A tryptophan on a strand is the landmark of this site: a broad, flat side chain that offers a binder aromatic and hydrophobic contact, set among many acidic residues. The target is a DUF6881 domain-containing protein from Komagataeibacter, and the binder is a nanobody. Structures and outcomes here are all computed; nothing about binding has been measured.

Target sequence: MFYLKCLWKHDFGSEQPNVIYCEFDGERTELRKIELYENGQYGVATGTVSTGDTHLADIAVPPLEAINQDPEFEAREITAAEFEGIWQACQP
Starting binder sequence: QVKLEESGGGLVQAGGSLRLSCAASGRISSIRSMGWFRQTPGKERELVAAIYLRNGRTHYADSVKGRFTISRDNAKSTVYLQMNSLKPEDTAVYYCAARLRSYGQYYWGPGTQVTVSS

Co-folded model of the target and the binder:
Amino acid sequence: MFYLKCLWKHDFGSEQPNVIYCEFDGERTELRKIELYENGQYGVATGTVSTGDTHLADIAVPPLEAINQDPEFEAREITAAEFEGIWQACQP
Amino acid sequence: QVKLEESGGGLVQAGGSLRLSCAASGRISSIRSMGWFRQTPGKERELVAAIYLRNGRTHYADSVKGRFTISRDNAKSTVYLQMNSLKPEDTAVYYCAARLRSYGQYYWGPGTQVTVSS
């Protein structure tokens, strides 16, 4: 399993997420996603769950270097422990 | 997910005009921007024009500035590319693209041929 954290730098305030977390497999298929908004709201997605506007894409996660070529994004690899910590905090 | 459907391509004489359309369906809320890329055989796809769906901000390749205009109709989830003063070097397959809001993944349309004869 692989995990990323992506900052999205935009001027849309709380209408769009500003932090995205993703769990993906060796084929770069999204398995779980978390989108955080600056007002403290969030959305989550799995293969069977989708809250708010948060959905898994059916296309591969781009390489980190490709994501980071866009100045609106800042992405890095994270640990499973970091992802799971955020995931558990977003569960009811 | 997102599906893109292009129309409006074809054959036109140099100096003429064409208007491309691209309709998006599926999870429209996941789309940050839409636009067109074009590709000639043996070359990489190049960005032609793009528009942000929420605020309408546009971007154009230098080779098309002043001749092409991208616009949107958010009620129909459709973007348009008005191509004026067409030149033979504009001949290419034009691909509609939708760029997602998360980390910028692309959905691609099937492409439409634009041929500009001299």
């Amino acid at each position: 399993m692989f995990y990323l954290k992506c900052l999205w730098k935009h001027d849309f305030g709380s209408e769009q997420p500003n932090v995205i977390y993703c769990e993906f497999d060796g084929e770069r298929t999204e398995l779980r996603k978390i989108e955080l908004y600056e007002n403290g709201q969030y959305g989550v997605a799995t293969g069977t769950v989708s809250t708010g506007d948060t959905h898994l894409a059916d296309i591969a996660v781009p390489p980190l270097e490709a994501i980071n070529q866009d100045p609106e994004f800042e992405a890095r690899e994270i640990t499973a422990a970091e992802f799971e910590g955020i995931w558990q905090a977003c569960q009811p | 997910q997102v599906k893109l459907e292009e129309s409006g391509g074809g054959l036109v004489q140099a100096g003429g005009s064409l208007r491309l359309s691209c309709a998006a369906s599926g999870r429209i809320s996941s789309i940050r921007s839409m636009g067109w890329f074009r590709q000639t055989p043996g070359k990489e796809r190049e960005l032609v024009a793009a528009i942000y769906l929420r605020n309408g901000r546009t971007h154009y390749a230098d080779s098309v500035k002043g001749r092409f205009t991208i616009s949107r109709d958010n009620a129909k989830s459709t973007v348009y590319l008005q191509m004026n003063s067409l030149k033979p070097e504009d001949t290419a397959v034009y691909y509609c693209a939708a760029r997602l809001r998360s980390y910028g993944q692309y959905y691609w349309g099937p492409g439409t041929q634009v041929t500009v004869s001299s």

Both chains are numbered sequentially, so binder positions do not follow an antibody numbering scheme. The tryptophan is target Trp8. Around it lie the acidic residues Glu15, Glu30, Glu35, Asp53, Asp70 and Glu72, a greasy patch that includes Val61, Pro62 and Ile67, and one basic neighbor, Lys33. In the starting model, binder Arg101 reaches Trp8 and Glu35, while binder Tyr103 covers the greasy patch. Each variant below is compared with the incumbent, the best design so far.

## Variant 1: CDR1 and CDR3

The mutations are Ser29→Asn + Arg32→Tyr + Gly104→Arg. In the starting design, Ser29 only grazes target Asp53. Arg32 packs against Trp8 and Phe73 and forms salt bridges with Asp70 and Glu72. Gly104 lightly touches Phe73.

Predicted affinity holds level, so the starting design remains the incumbent. Tyr32 keeps Trp8 but gives up both salt bridges, while Arg104 packs on Asp70 and Phe73 and hydrogen-bonds to the backbone of Ala66. One plausible reading is that charge lost at one position is offset by charge gained at another.

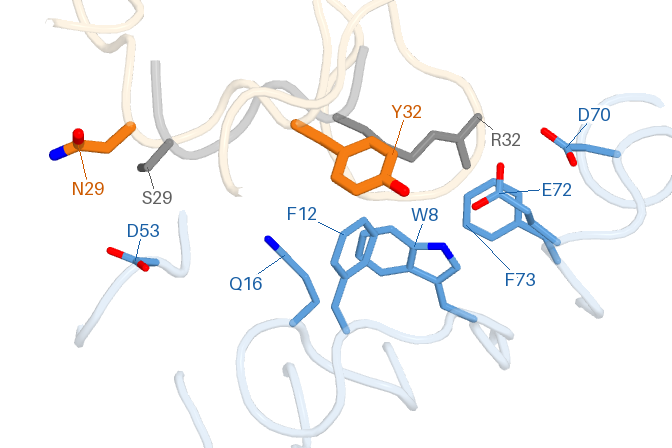
Close-up of Ser29→Asn and Arg32→Tyr near target Trp8, Asp53, Asp70, Glu72 and Phe73, with the old side chains gray, the new ones orange and the target's residues blue. The close-ups each come from a single predicted structure, whose polar contacts are dashed; some don't hold up in repeat predictions, and the text doesn't count them.

## Variant 2: CDR1 and CDR3 again

Here Ser29→Asn + Arg32→Tyr return, now joined by Ser102→Asp. The first two positions start with the contacts just described; Ser102, in CDR3, hydrogen-bonds to target Glu35.

This is a better predicted binder, and it becomes the incumbent with all three mutations. Tyr32 packs on Trp8 and Phe12. Asp102 forms a salt bridge with Lys33 and packs on Ala57, although it also sits near Glu30, a like charge. Pairing an acid with the site's basic residue probably helps, but no variant tests Asp102 alone.

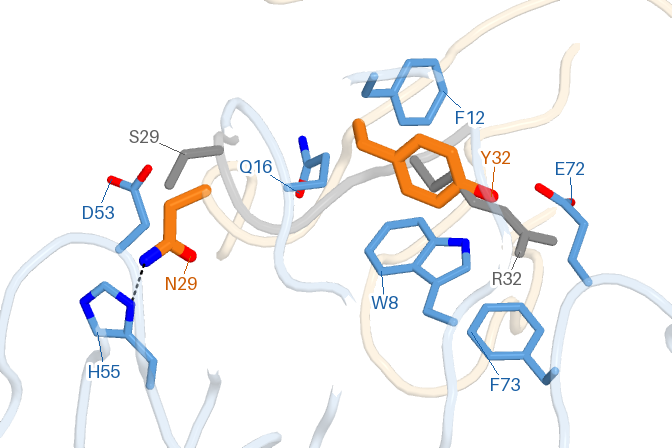
Close-up of Ser29→Asn and Arg32→Tyr near target Trp8, Phe12, His55 and Phe73.

## Variant 3: three CDR3 positions

The mutations are Tyr103→Glu + Gln105→Met + Tyr107→Thr. Tyr103 packs on Leu4, Cys6, Ile20, Pro62 and Ile67 and hydrogen-bonds to Glu30. Gln105 packs on Ile59 and Pro62, and Tyr107 skims Asp58 and Ile59.

The predicted loss is large, and the incumbent stays. The model finds no trustworthy placement for this variant, so its new contacts cannot be read. A likely contributor is Glu103, which would put a negative charge into a greasy pocket beside Glu30.

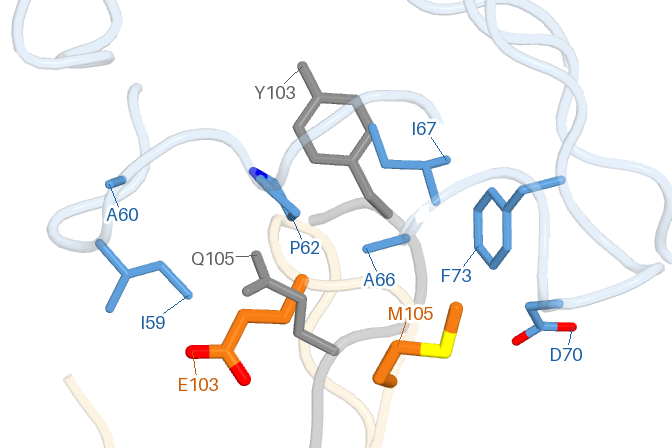
Close-up of Tyr103→Glu and Gln105→Met, with the variant laid onto the earlier design's pose, near target Ile59, Pro62 and Ile67.

## Variant 4: CDR2 and CDR3

Tyr52→Met + Tyr103→Gln changes two tyrosines. Tyr52, in CDR2, packs on target Phe12; Tyr103 fills the greasy pocket as before.

Predicted affinity falls steeply, and the incumbent is kept. Met52 still packs on Phe12, but Gln103 retains only Ile67 and loses the hydrogen bond to Glu30. Glutamine is polar and has no aromatic ring, so it probably suits this pocket poorly, though Met52 may share the blame.

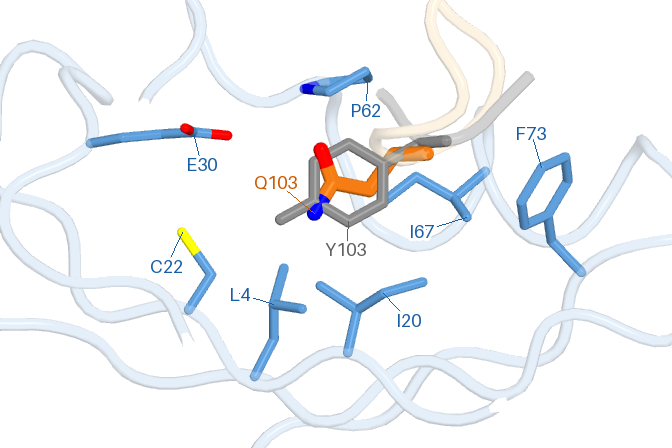
Close-up of Tyr103→Gln near target Leu4, Ile20, Glu30, Pro62 and Ile67.

## Variant 5: CDR1 and CDR2

The mutations are Ser30→Ile + Arg54→Tyr. Ser30 has no steady target contact, whereas Arg54, in CDR2, makes a salt bridge with target Asp53.

The predicted effect is positive, and both mutations enter the incumbent. Ile30 still touches nothing steadily. Tyr54 packs on Phe12, Glu15 and Gln16 and hydrogen-bonds to Gln16, while the backbone of nearby Asn29 also hydrogen-bonds to Gln16. The tyrosine's aromatic ring beside Phe12 may be worth more than the lost salt bridge.

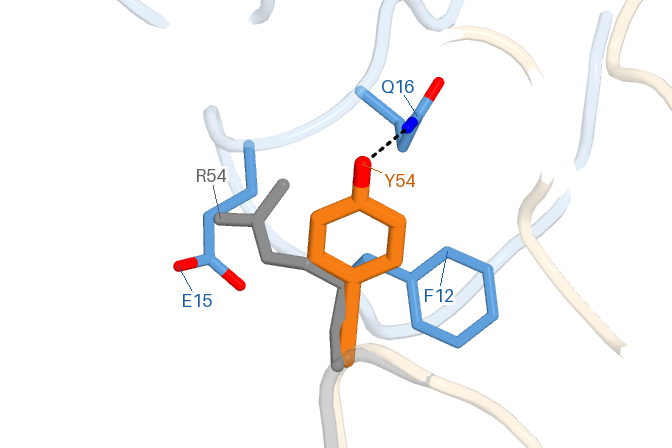
Close-up of Arg54→Tyr, with the old binder laid onto the new pose, near target Phe12, Glu15 and Gln16.

## Variant 6: CDR1 and CDR3

Ser33→Ile + Gly104→Arg pairs a residue that has no steady contact, Ser33, with a glycine that brushes Phe73.

It proves a poorer predicted binder, so the incumbent stands. Ile33 remains without a partner, and this time Arg104 finds none either. Tyr52 also loses a hydrogen bond to Glu72, and Tyr103 loses its packing on Leu4. An arginine that engages nothing probably adds little, whatever its charge could offer.

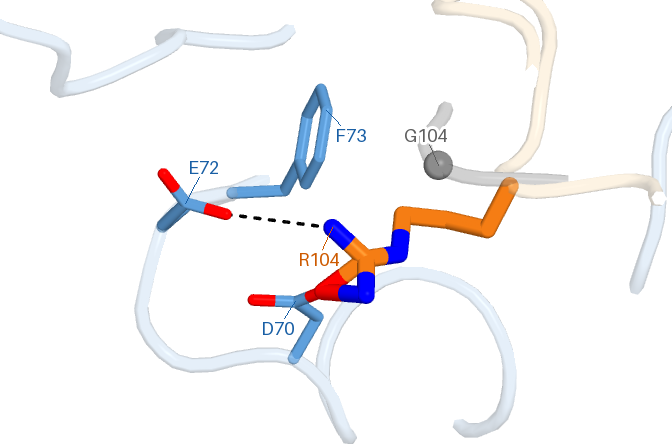
Close-up of Gly104→Arg near target Asp70, Glu72 and Phe73.

## Variant 7: one position in each loop

The mutations are Asn29→Asp + Tyr52→Asp + Asp102→Asn. Asn29 packs on target Asp53, and its backbone hydrogen-bonds to Gln16. Tyr52 packs on Phe12 and hydrogen-bonds to Glu72. Asp102 holds its salt bridge with Lys33 and packs on Ala57, with Glu30 and Glu35 nearby as like charges.

A predicted loss follows, and nothing is carried forward. Asp29 merely grazes His55, and Asp52 keeps only Phe12. Asn102 still hydrogen-bonds to Lys33 and packs on Ala57, but without a salt bridge. Two new negative charges on an acidic site are a likely handicap.

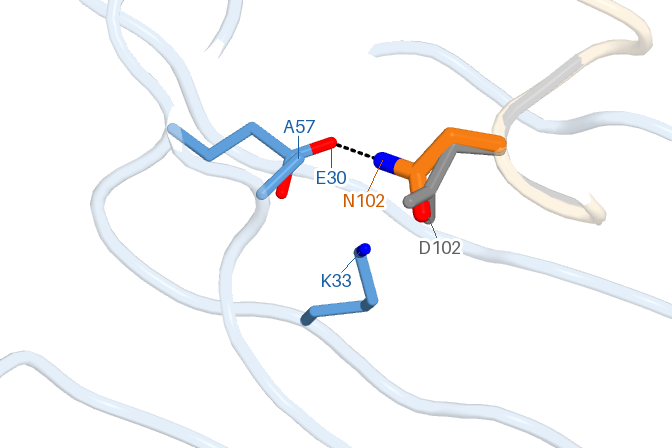
Close-up of Asp102→Asn near target Glu30, Lys33 and Ala57.

## Variant 8: two CDR3 positions

Leu100→Ser + Gly104→Arg alters two residues with little to lose: Leu100 grazes Ile59, and Gly104 grazes Phe73.

Predicted affinity rises, and the pair joins the incumbent. Ser100 has no steady contact. Arg104 hydrogen-bonds to the backbone of Ala66 and Ile67, packs on Asp70 and Phe73, and forms a salt bridge with Asp70. Tyr103 meanwhile gains packing on Glu30, Ala57 and Ile59. Arginine's positive charge suits Asp70, but variants 1 and 6 show that Arg104 does not bring a gain in every setting.

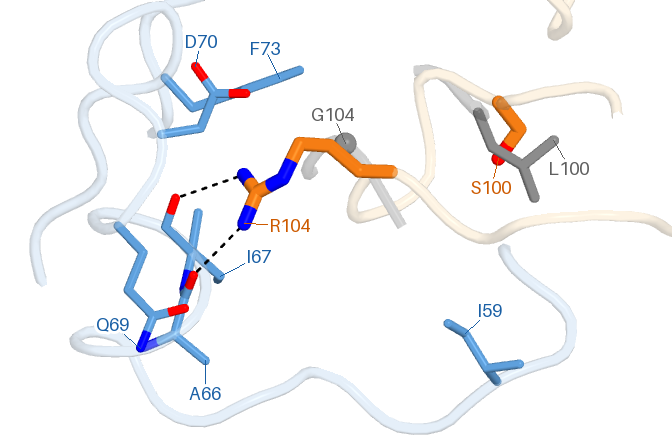
Close-up of Leu100→Ser and Gly104→Arg near target Ile59, Ala66, Ile67, Asp70 and Phe73.

## Variant 9: quiet positions in CDR1 and CDR3

The mutations are Ile31→Val + Arg99→Lys + Tyr107→Phe. Ile31 barely reaches Gln16, Arg99 has no steady target contact, and Tyr107 just meets Asp58.

This variant is a better predicted binder and becomes the incumbent, with all three mutations kept. Val31 behaves like the isoleucine, while Lys99 and Phe107 have no steady contact. The contacts do not explain the gain, so its cause stays open.

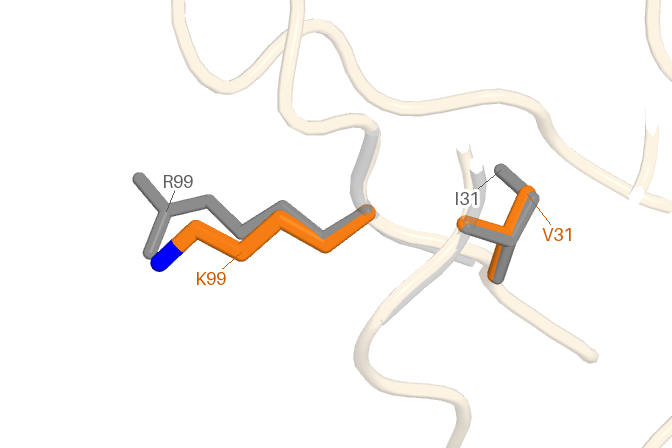
Close-up of Ile31→Val and Arg99→Lys, where no target residue is close enough to be drawn.

## Variant 10: the two main CDR3 side chains

Arg101→Lys + Tyr103→Glu strikes both central residues. Arg101 packs on Trp8 and Pro17, forms a salt bridge with Glu35, and hydrogen-bonds to Gln16 and the backbone of Asp53. Tyr103 hydrogen-bonds to Glu30 and packs on Glu30, Ala57, Ile59, Val61, Pro62 and Ile67.

The predicted effect is strongly negative, and the incumbent remains. No dependable pose emerges from which to read contacts. Lysine keeps arginine's charge but has fewer hydrogen-bonding groups, and Glu103 would again bring a negative charge near Glu30; either could contribute.

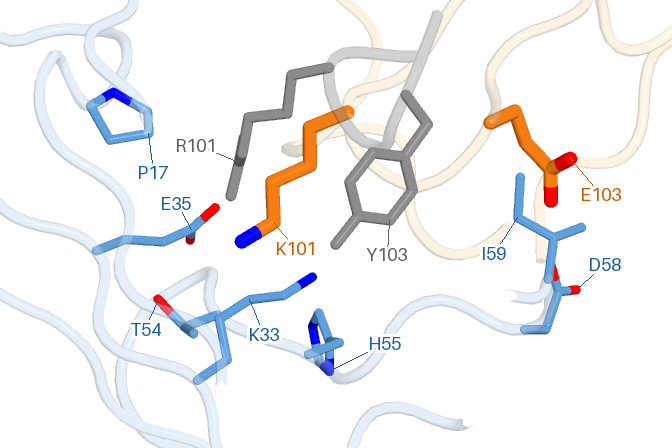
Close-up of Tyr103→Glu and Arg101→Lys, with the variant laid onto the earlier design's pose, near target Pro17, Glu35, Asp58 and Ile59.

## Variant 11: three arginines

The mutations are Arg57→Phe + Arg101→Pro + Arg104→His. Arg57, in CDR2, skims target Asp11. Arg101 has the network just described. Arg104 hydrogen-bonds to the backbone of Ala66 and Ile67 and packs on Asp70 and Phe73.

Predicted affinity drops heavily, leaving the incumbent in place. The modelled complex is too uncertain to assign new contacts. Proline has neither a positive charge nor a polar side chain, so it cannot replace Arg101's salt bridge; the other two changes may also matter.

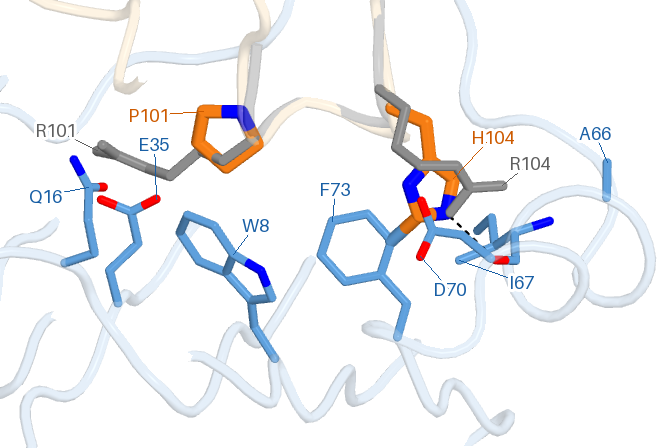
Close-up of Arg104→His and Arg101→Pro near target Trp8, Glu35, Ala66, Ile67 and Asp70.

## Variant 12: aromatic swaps in CDR3

Tyr103→Trp + Gln105→Phe installs two larger aromatics. Tyr103 starts with the broad contacts listed for variant 10; Gln105 hydrogen-bonds to Asp58 and packs on Ile59.

A large predicted loss results, and the incumbent holds. Yet Trp103 keeps its hydrogen bond to Glu30 and packs on Leu4, Cys6, Ile20, Cys22, Val61, Pro62 and Ile67. Phe105 keeps Ile59 but loses the bond to Asp58. That one lost bond seems too little to explain so large a fall, and the other contacts offer no clear answer.

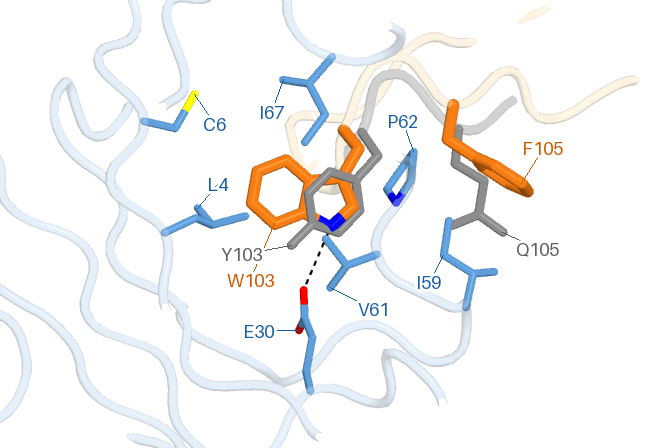
Close-up of Tyr103→Trp and Gln105→Phe near target Leu4, Cys6, Glu30, Ile59, Pro62 and Ile67.

## Variant 13: CDR2 and CDR3

The mutations are Tyr54→His + Arg101→Tyr. Tyr54 packs on Phe12, Glu15 and Gln16 and hydrogen-bonds to Gln16, while Arg101 links Trp8, Glu35 and the backbone of Asp53.

It is a much poorer predicted binder, and the incumbent is unchanged. The model gives no reliable arrangement for the new side chains. Tyrosine could offer Trp8 an aromatic partner but cannot form arginine's salt bridge with Glu35, a probable part of the loss.

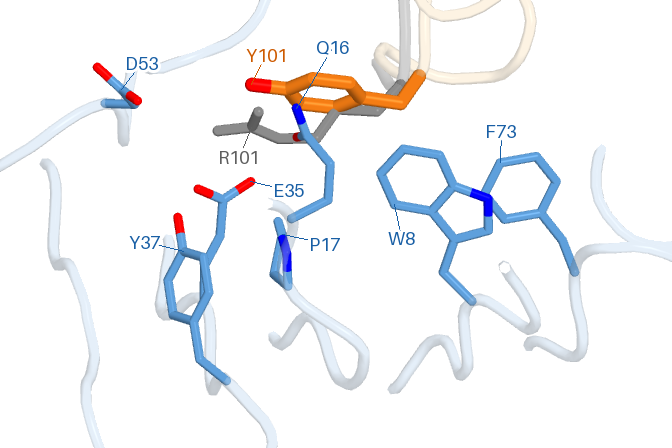
Close-up of Arg101→Tyr near target Trp8, Gln16, Pro17, Glu35 and Asp53.

## Variant 14: CDR2 and CDR3

Tyr52→Asn + Asp102→Ser + Arg104→Gly makes three side chains smaller. Tyr52 packs on Phe12; Asp102 pairs with Lys33 and packs on Ala57; Arg104 holds the Ala66 and Ile67 backbone.

Predicted affinity falls far below the incumbent, which is retained. Asn52 still packs on Phe12, but Ser102 only grazes Lys33 and Ala57, and Gly104 only grazes Asp70 and Phe73. Tyr32 gains a hydrogen bond to Glu72, evidently without making up the difference. Losing two charged side chains from CDR3 is a reasonable suspect.

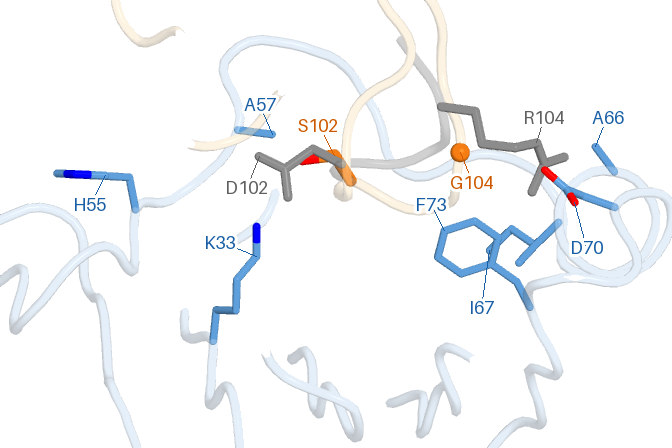
Close-up of Arg104→Gly and Asp102→Ser near target Lys33, Ala57, Ala66, Ile67 and Asp70.

## Variant 15: CDR2 and CDR3

The mutations are Tyr54→Val + Arg104→Gly + Phe107→Tyr. Tyr54 and Arg104 have the contacts already described, and Phe107 has no steady one.

The outcome is a predicted loss, plain rather than large, and the incumbent stays. Val54 packs on Phe12 and Gln16 but lacks the hydrogen bond, Gly104 barely meets Asp70 and Phe73, and Tyr107 grazes Asp58 and Ile59. Valine is smaller and has no polar group to replace tyrosine's, which may account for part of the drop.

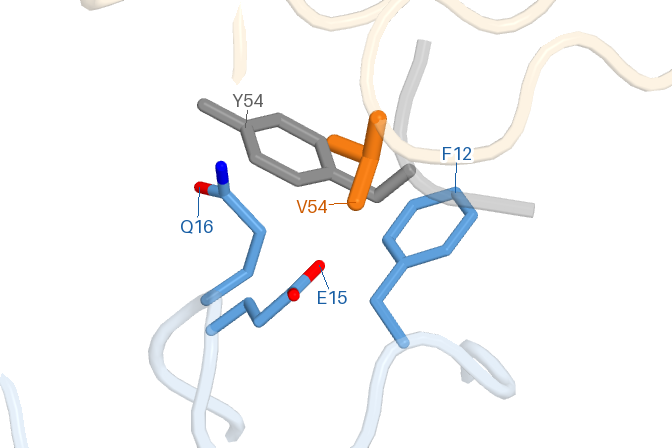
Close-up of Tyr54→Val near target Phe12, Glu15 and Gln16.

## Variant 16: neighbors in CDR3

Tyr103→Gln + Arg104→Tyr changes adjacent residues, one over the greasy patch and the other along the Ala66 and Ile67 backbone.

The predicted effect is heavily negative; the incumbent survives. Gln103 packs only on Ile59. Tyr104 packs on Pro62, Ile67 and Phe73 but drops the backbone hydrogen bonds, and Asp102 loses its salt bridge with Lys33. Aromatic contact from position 104 apparently does not compensate for these losses.

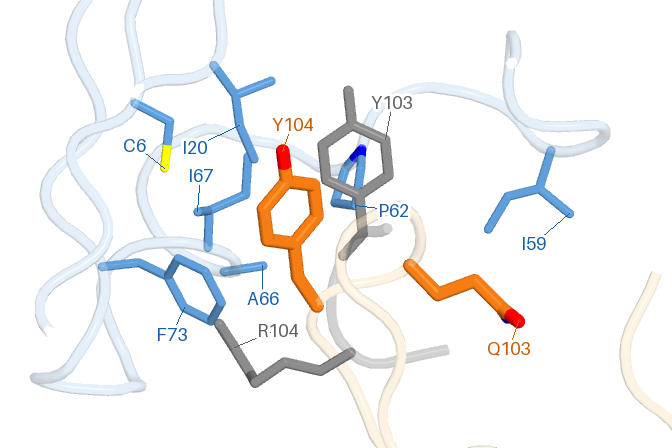
Close-up of Tyr103→Gln and Arg104→Tyr near target Ile59, Pro62, Ala66, Ile67 and Phe73.

## Variant 17: CDR1 and CDR3

The mutations are Arg27→Thr + Tyr103→Gln. Arg27, in CDR1, packs on target His55, and Tyr103 again begins with its hydrogen bond to Glu30 and wide hydrophobic contact.

By prediction this is a far weaker binder, so the incumbent is kept. The pose is too unsure to support any contact. Gln103 would again lack the aromatic ring, in keeping with variants 4 and 16, but the role of Arg27 cannot be separated.

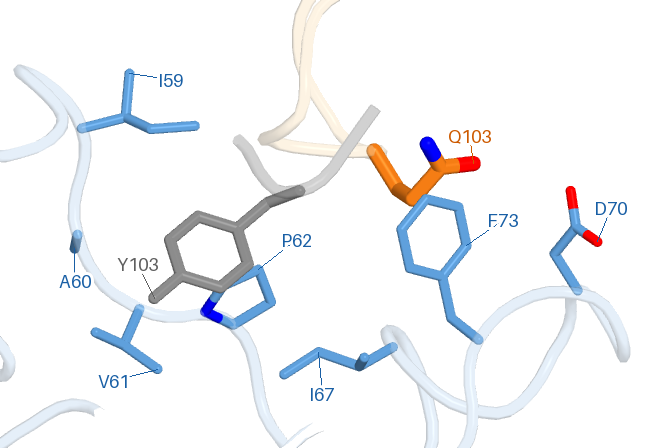
Close-up of Tyr103→Gln, with the variant laid onto the earlier design's pose, near target Ile59, Val61, Pro62 and Ile67.

## Variant 18: one position in each loop

Asn29→Ser + Tyr54→Arg + Arg104→Gly is the set. Asn29 packs on and hydrogen-bonds to Asp53, and its backbone hydrogen-bonds to Gln16. Tyr54 and Arg104 have their usual partners.

Predicted affinity declines sharply, and the incumbent is not replaced. Ser29 has no steady contact, Arg54 only skims Glu15, Gln16 and Asp53, and Gly104 barely reaches Asp70 and Phe73. Lys99 gains salt bridges with Asp70 and Glu72, yet these do not rescue the design. The broad loss of contact probably outweighs them.

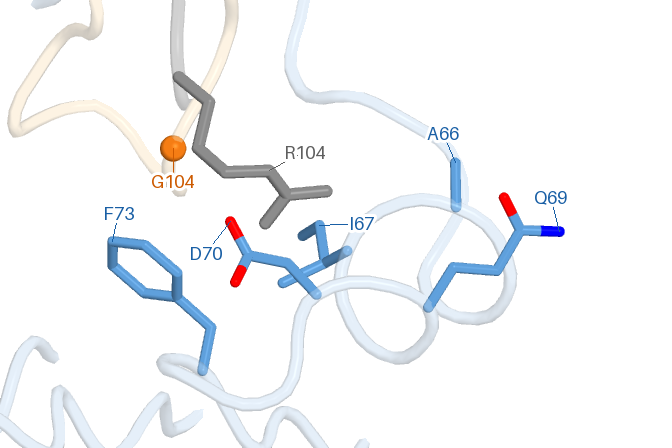
Close-up of Arg104→Gly near target Ala66, Ile67, Asp70 and Phe73.

## What this target wants from a binder

The best design overall is variant 9, predicted to be far better than the starting design.

Final binder sequence: QVKLEESGGGLVQAGGSLRLSCAASGRINIVYSMGWFRQTPGKERELVAAIYLYNGRTHYADSVKGRFTISRDNAKSTVYLQMNSLKPEDTAVYYCAAKSRDYRQYFWGPGTQVTVSS

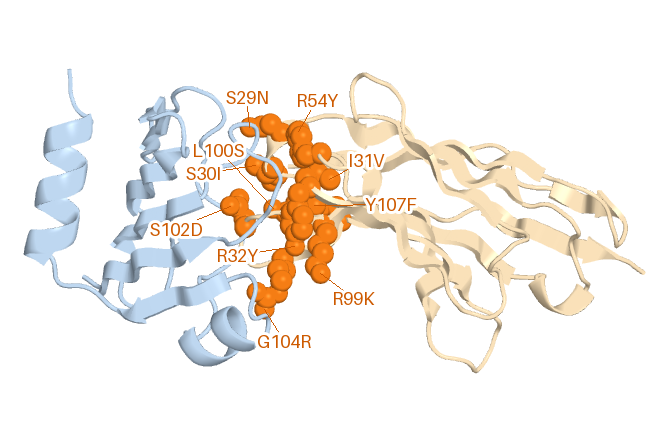
The whole final complex, with the target pale blue, the binder pale orange and the side chains that differ from the start shown as orange spheres.

The predictions favor a CDR3 that combines one aromatic residue with well-placed charges. Position 103 wants tyrosine, which covers Val61, Pro62 and Ile67 while hydrogen-bonding to Glu30. Glutamate, glutamine and tryptophan all accompany large predicted losses there, although always alongside another mutation. Position 101 wants arginine, for Trp8, Glu35 and the backbone of Asp53; lysine, proline and tyrosine all coincide with steep falls, again in company.

Around that core, aspartate at 102 suits Lys33, and arginine at 104 can serve Asp70 and the backbone of Ala66 and Ile67. The case for Arg104 is conditional, since adding it gives level, worse and better predictions in different settings. In CDR2, tyrosine at 54 looks preferable to arginine, valine or histidine beside Phe12 and Gln16, and tyrosine at 52 is the safer choice. In CDR1, Tyr32 meets Trp8 and Phe12, and Asn29 reaches Asp53 and Gln16.

What to avoid, on these predictions, is negative charge near the target's glutamates without a basic partner, a polar replacement for Tyr103, and the loss of Arg101. Positions with little contact still deserve testing, because variant 9 improves for reasons its contacts do not reveal.